Scientist: The target is cystathionine beta-lyase from the Terrabacteria group: MEFTVVDTQNPQNVEEAIQDNTVAIYFETPTNPLMRITDIHTIADIAKKHHLRTIIDNTFATPYNQQPLTLGADIVIHSATKYLGGHSDVVAGLAVTNDPKLAEQLAFLQNSIGSTLGPDDSWLLQRGIKTLNARMRVHQENANAVIDFLQNNPYIAKIYYPDLKNFPGHEIAAKQMKNFGAMISFELQSGLDVKKFVENLELIELAESLGGIESLIEVPAIMTHGSIPRSIRLKNGIKDELIRLSVGIEDPVDIIDDLKQALINLDK

The starting minibinder is: GPYIFLIAPPPQKEGVPYIKDIEKDGIKFRVKFKPGLSATQVAGSLAMLAIAPDEGLDTLETEDVTMEKL

Predicted structure:
């Protein structure tokens, strides 16, 4: 199978890339790590027009904030390891469809290959999902407080969050998401020591995971995207100063105090 | 309503590709997963395989999985 990589923020790019051998459109929104927004309904309409199926990774938004099946998507994928599990205690994927033909194929493939989640992990995941509504409300409150702190902080050069009025795709996100979630990316001012910043943190944990009850932070340029050549990372908008924050459900004062002390100590 | 699938990586030895021969509608296929896939990558691979057309497809290959008609 051949892959054509396109910027889905402009749906015309997707339609122009369709070829006779295209079988599916696979995308995520908001994206990791830049929170890029794609109009789900518009992509789904393009797919239907061309007799294609859509697969959407909904991990960052969660089903609390975004329901792609109601917007015309065919299959929704989650890293259930993240928000759905919520407690760093289960490793699981999740697929959802309303189409009984696709469901029959998924059931056959899962059963034949043996990729069925075991009973203990299924129980932990279902238990985690039962609190998703409560956890996402606190995640969102904490994210709002963190955004307010970051917007007024002179150490911060740029913030990537869909609720910002000037953020590309803000109006699309406001239309298709209930709330904007708790994944925040930001850039420190040029010249600041990103490694020292994350080493200064005392509450927020340095980790590549996300969506847990604890706040988690990572530096894409040296962690999740560290194997990508720097020229390609920069072309894709991933600067050395970029930081991804998964805002947890701790007391927001404690989260903000940790960020504040870690930033101030860059001057020492 | 919606059909929900809870997905784990296939059983496999560390560092060894997972290979499974399957049969659908009298047609035999060999499915091969690269080692070390996340549960999400497996879910995405199963979604791609579920969408693939049944007829006329001799091989479906992604970065993570190959399915070929035997």
């Amino acid at each position: 199978m051949e892959f054509t990589v396109v910027d889905t923020q402009n749906p015309q790019n997707v339609e122009e890339a369709i070829q006779d051998n295209t079988v599916a459109i696979y995308f995520e929104t908001p994206t990791n790590p830049l929170m890029r927004i794609t109009d789900i309904h518009t992509i789904a309409d393009i797919a239907k027009k061309h007799h294609l199926r859509t697969i959407i990774d909904n991990t960052f938004a969660t089903p609390y904030n975004q329901q792609p099946l109601t917007l015309g998507a065919d299959i929704v994928i989650h890293s259930a390891t993240k928000y759905l599990g919520g407690h760093s205690d289960v490793v699981a994927g999740l697929a959802v469809t309303n189409d009984p033909k696709l469901a029959e194929q998924l059931a056959f493939l899962q059963n034949s290959i043996g990729s069925t989640l075991g009973p203990d992990d299924s129980w932990l995941l279902q238990r985690g999902i039962k609190t998703l509504n409560a956890r996402m409300r606190v995640h969102q409150e904490n994210a709002n407080a963190v955004i307010d702190f970051l917007q007024n902080n002179p150490y911060i050069a740029k913030i990537y969050y869909p609720d910002l009025k000037n953020f590309p795709g803000h109006e699309i996100a406001a239309k298709q998401m209930k709330n904007f979630g708790a994944m925040i990316s930001f850039e420190l001012q040029s010249g600041l020591d990103v490694k020292k910043f994350v080493e200064n943190l005392e509450l927020i944990e340095l980790a590549e995971s996300l969506g847990g009850i604890e706040s988690l932070i990572e530096v894409p340029a040296i962690m999740t995207h560290g194997s990508i050549p720097r020229s390609i990372r920069l072309k894709n908008g991933i600067k050395d100063e970029l930081i991804r924050l998964s805002v947890g459900i701790e007391d927001p004062v404690d989260i903000i105090d940790d960020l504040k002390q870690a930033l101030i100590n860059l001057d020492k | 309503g919606p059909y929900i699938f809870l997905i784990a990586p296939p059983p496999q030895k560390e560092g060894v590709p997972y290979i499974k021969d399957i049969e659908k509608d009298g047609i035999k296929f060999r499915v091969k997963f690269k080692p070390g896939l996340s549960a999400t990558q497996v879910a995405g691979s199963l979604a791609m395989l579920a969408i693939a057309p049944d007829e006329g497809l001799d091989t479906l290959e992604t970065e993570d999985v190959t399915m070929e008609k035997l």

Colleague: Every structure and outcome here is predicted by a model rather than measured in an experiment.

Scientist: What does p.Pro10Leu do? That binder loop proline has no steady contact with the target.

Colleague: The predicted effect is positive, and this variant becomes the baseline. Leucine only brushes target Ile113 and Ser115. Elsewhere, binder Val31 gains contact with Ile113, while binder Glu61 loses a backbone hydrogen bond to target Met1. The loop may settle better without a rigid proline.

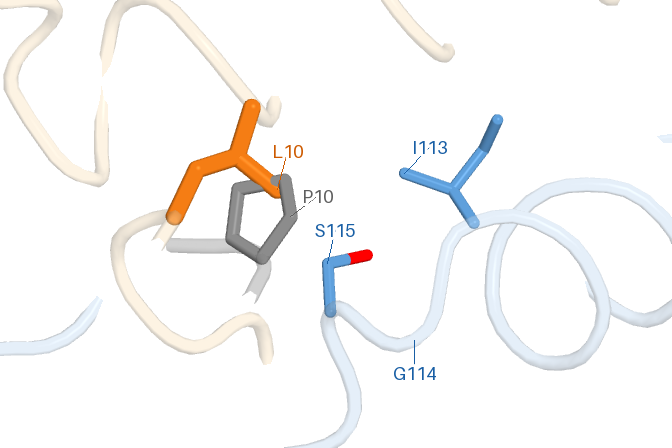
The edit p.Pro10Leu near target Ile113 and Ser115, with the old side chain gray, the new one orange and target residues blue. Throughout, dashed lines are the polar contacts of just the one model drawn; a bond that most other predictions lack is treated as absent in the text.

Scientist: And p.Leu6Pro, in the binder's first strand? Leucine rests against target Leu94, Leu117, Ser122 and Leu125, and its backbone hydrogen-bonds to Gln110 and Leu117.

Colleague: It scores above the baseline and is carried forward. Proline keeps the packing with target Leu94 and Leu117 and the Gln110 bond, but loses the rest. Those losses don't explain a gain; perhaps the ring holds the backbone in a suitable shape.

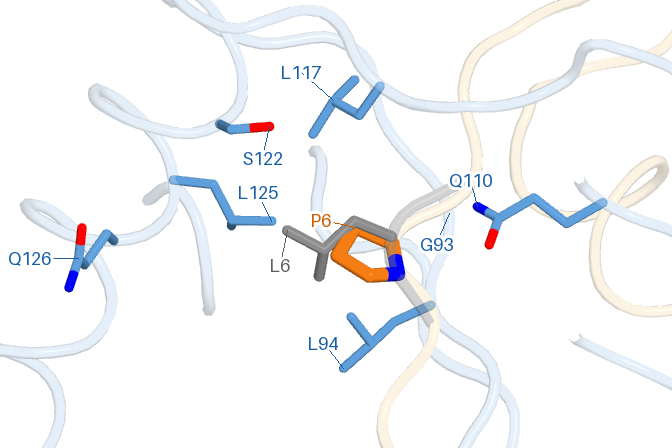
The edit p.Leu6Pro with target Leu94, Gln110, Leu117, Ser122 and Leu125.

Scientist: Binder Glu61, in the fourth strand, now only grazes target Met1. What about p.Glu61Gln?

Colleague: Predicted binding is about the same, so the baseline stays. Glutamine grazes Met1 too, suggesting that the charge matters little.

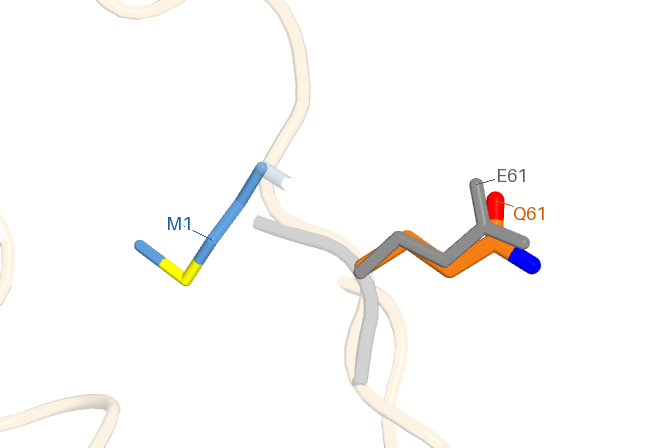
The edit p.Glu61Gln beside target Met1.

Scientist: In the binder's helix, Ala50 sits against target Gln105 and Leu106. How does p.Ala50Leu fare?

Colleague: It is expected to be a weaker binder, so alanine stays. Leucine meets target Ile75 and Leu106. Binder Asp54 gains a hydrogen bond to target Gln105, but binder Leu49 loses target Leu109. The added bulk probably shifts the helix.

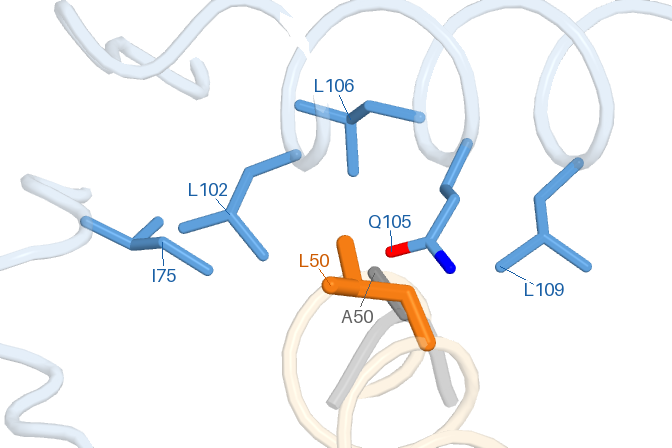
The edit p.Ala50Leu among target Ile75, Gln105, Leu106 and Leu109.

Scientist: What about p.Val42Ser in the same helix, where valine lightly touches target Ser115?

Colleague: That variant is inferior by the score and is dropped. Serine makes no steady target contact. So little contact is lost that the cause may lie within the binder, where a small polar residue could support the fold less well.

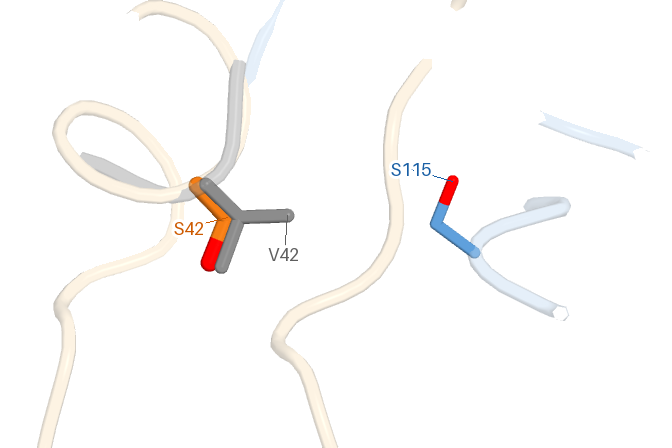
The edit p.Val42Ser near target Ser115.

Scientist: Binder Ile4, in the first strand, lies against target Leu94 and Val96. What happens with p.Ile4Leu?

Colleague: It scores level with the baseline, which stands. Leucine keeps both partners, with some contacts shifting elsewhere. Either hydrophobic shape seems to suit this target strand.

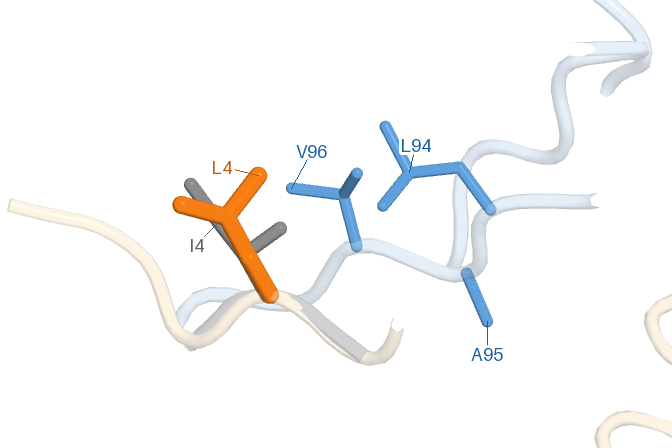
The edit p.Ile4Leu alongside target Leu94 and Val96.

Scientist: And p.Glu23Val, in the binder's second strand? Glutamate just reaches target Phe108.

Colleague: The predicted effect is neutral, and glutamate stays. Valine's contact is equally faint, probably too marginal to bury much hydrophobic surface.

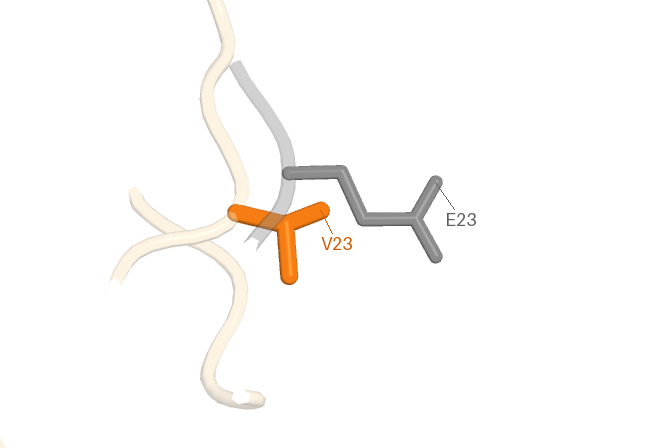
The edit p.Glu23Val, with no target residue close enough to be drawn.

Scientist: Leu46 in the binder's helix skims target Leu106, Leu109, Gln110, Ile113 and Ser115. What does p.Leu46Thr do?

Colleague: Predicted binding hardly changes, so it isn't kept. Threonine settles against target Leu109. Among other shifts, binder Ala43 gains target Gly93 and binder Val31 loses target Ile113, so gains and losses may cancel.

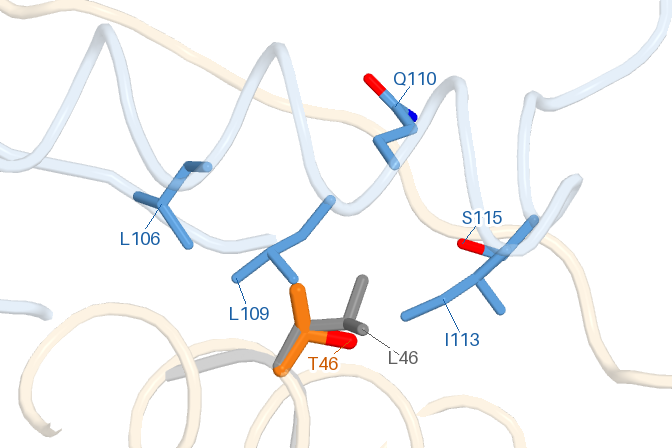
The edit p.Leu46Thr among target Leu106, Leu109, Gln110 and Ile113.

Scientist: How about p.Ala8Leu? This binder loop alanine touches target Ser115 and Leu117 and shares a backbone hydrogen bond with Ser115.

Colleague: It scores below the baseline and is set aside. Leucine keeps those interactions and adds target Thr116, so the contacts don't explain the drop. Fitting a larger side chain may strain the loop.

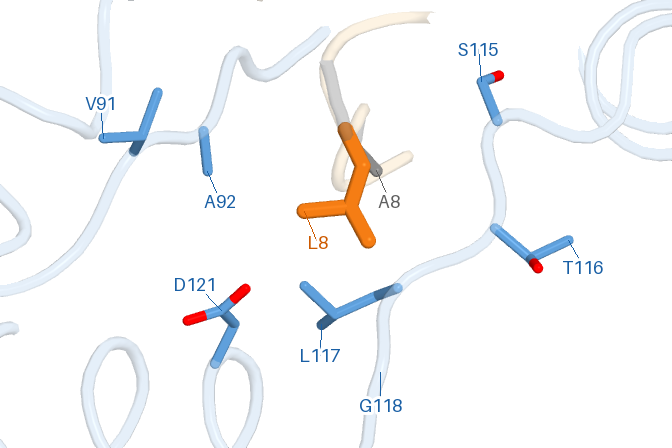
The edit p.Ala8Leu beside target Ser115, Thr116 and Leu117.

Scientist: Binder Tyr3, in the first strand, pairs its backbone with target Thr97 and contacts Thr97, Asn98, Pro100 and Ala103. What about p.Tyr3Phe?

Colleague: The two score alike, and tyrosine stays. Phenylalanine preserves all those interactions, so the hydroxyl appears dispensable.

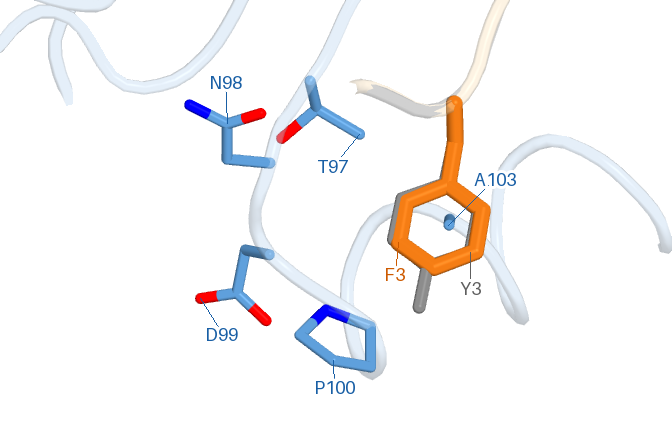
The edit p.Tyr3Phe with target Thr97, Asn98, Pro100 and Ala103.

Scientist: And p.Leu60Phe, where the binder's fourth strand leans on target Met1?

Colleague: It is expected to bind about as well, leaving the baseline unchanged. Phenylalanine also leans on Met1, and the larger ring apparently adds little at the end of the target chain.

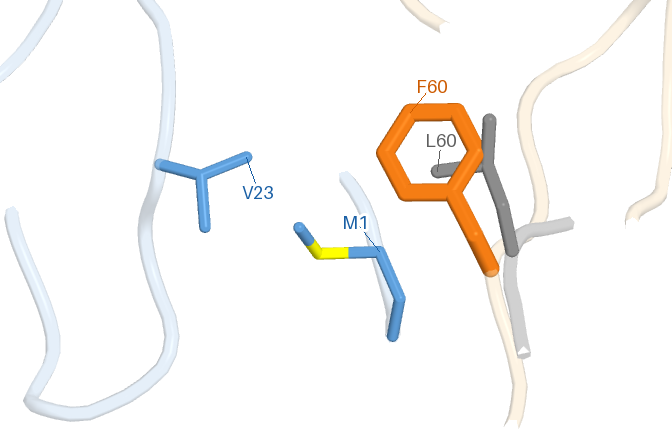
The edit p.Leu60Phe near target Met1 and Val23.

Scientist: Ala43 in the binder's helix sits against target Ile77. What follows from p.Ala43Ile?

Colleague: Predicted binding is weaker, so alanine remains. Isoleucine reaches target Ile77, Leu94 and Ala95, but binder Phe5, Pro6 and Ala8 lose their packing with target Ala95, Leu94 and Ser115, respectively. The branched side chain likely crowds the binder's own first strand and the following loop.

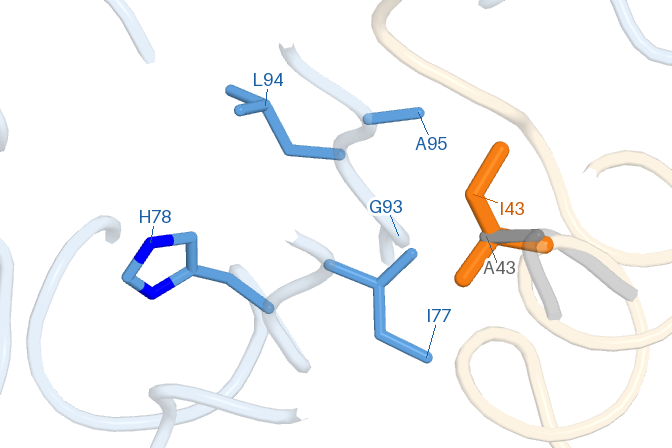
The edit p.Ala43Ile among target Ile77, Leu94 and Ala95.

Scientist: Further along that helix, binder Pro53 grazes target Gln105. What does p.Pro53Leu do?

Colleague: This variant is superior by the score and becomes the baseline. Leucine lies against target Gln105, Phe108 and Leu109. Binder Ala43, Asp54 and Leu57 gain target Gly93, Leu102 and Val23, respectively, while binder Tyr18 loses its packing with target Ile113. Replacing proline plausibly steadies the helix while presenting a larger hydrophobic group to the target.

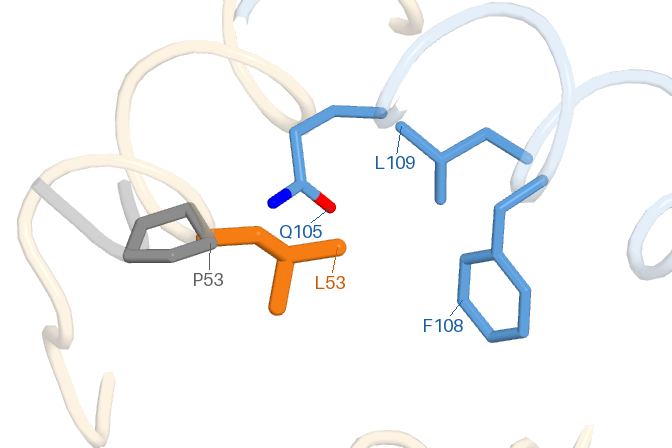
The edit p.Pro53Leu beside target Gln105, Phe108 and Leu109.

Scientist: What about p.Lys20Ser, in the binder's second strand? Lysine rests on target Ile113.

Colleague: There is no clear predicted effect, so lysine stays. Serine only brushes target Ser112 and Ile113, and binder Val31 loses Ile113. That packing seems to contribute little.

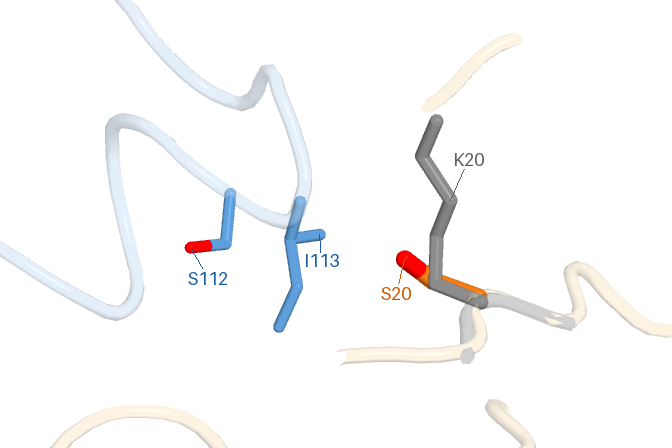
The edit p.Lys20Ser near target Ser112 and Ile113.

Scientist: Binder Tyr3 still touches target Thr97, Asn98, Pro100 and Ala103. How does p.Tyr3Glu compare?

Colleague: It scores about the same and isn't adopted. Glutamate keeps only the backbone bond to target Thr97 and contact with Ala103. Since phenylalanine is also tolerated, backbone pairing probably matters more here than the side chain.

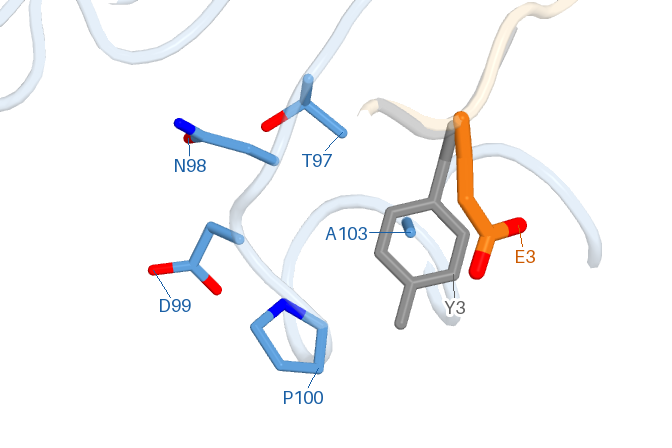
The edit p.Tyr3Glu with target Thr97, Asn98, Pro100 and Ala103.

Scientist: And p.Leu53Ile, at the binder helix position contacting target Gln105, Phe108 and Leu109?

Colleague: Predicted binding is similar, and leucine is retained. Isoleucine keeps only Leu109. This suggests that the earlier gain comes from removing proline or reaching Leu109, rather than from leucine's other contacts.

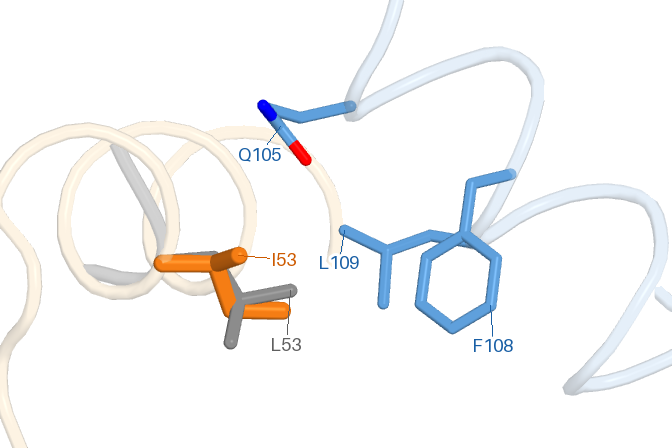
The edit p.Leu53Ile beside target Gln105, Phe108 and Leu109.

Scientist: What does p.Glu23Val do on this baseline? The binder's glutamate still just skims target Phe108.

Colleague: Again the predicted effect is neutral, and glutamate stays. Valine skims Phe108 too, so the position still looks peripheral.

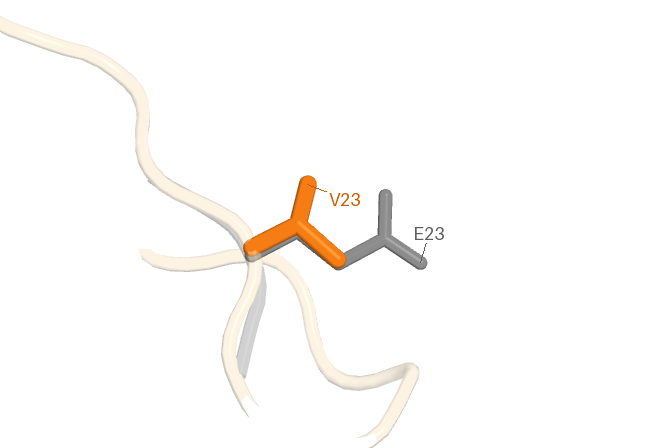
The edit p.Glu23Val, with no target residue near enough to appear.

Scientist: Next to it, binder Lys24 hydrogen-bonds to target Gln105 and lies against Phe108. What about p.Lys24Met?

Colleague: It scores on a par with the baseline and isn't kept. Methionine loses the hydrogen bond but still meets Phe108, so a long nonpolar stretch, which both side chains offer, may be enough.

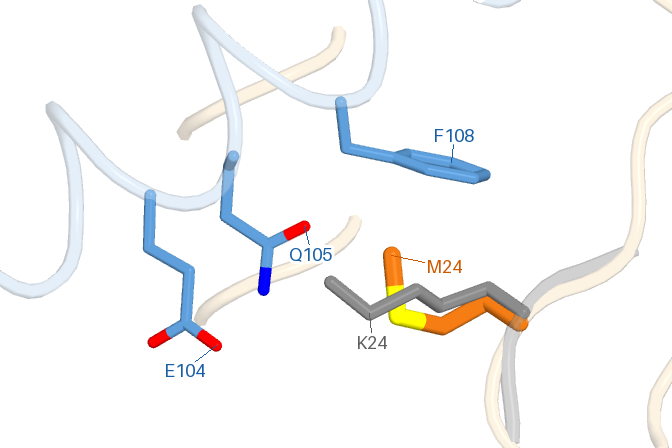
The edit p.Lys24Met near target Gln105 and Phe108.

Scientist: Which variant is best overall?

Colleague: The one with p.Leu6Pro + p.Pro10Leu + p.Pro53Leu, which scores far above the start and has a confidently predicted interface: GPYIFPIAPLPQKEGVPYIKDIEKDGIKFRVKFKPGLSATQVAGSLAMLAIALDEGLDTLETEDVTMEKL

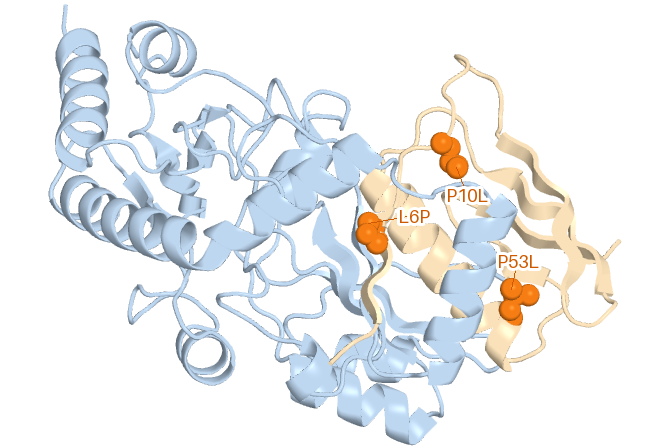
The whole final complex, with the target pale blue, the binder pale orange and side chains that differ from the start as orange spheres.

Scientist: So what does this target want from a binder?

Colleague: The predictions favor a strand whose backbone, at binder positions 3, 5 and 7, pairs with target Thr97, Ala95 and Gly93, with hydrophobic side chains at 4 and 5 and proline at 6. Beside it, the binder's helix covers target Ile55, Ile75, Ile77, Leu106 and Leu109 with nonpolar residues, including small alanines at 43 and 50 and leucine or isoleucine at 53. The binder's second and third strands cover target Phe108 and Ile113, and the side chains at binder positions 3, 20, 23, 24, 46, 60 and 61 allow some variation.

By the same predictions, the binder should avoid proline at 10 and 53, serine at 42, and bulky replacements for alanine at 8, 43 and 50, even when they reach more of the target.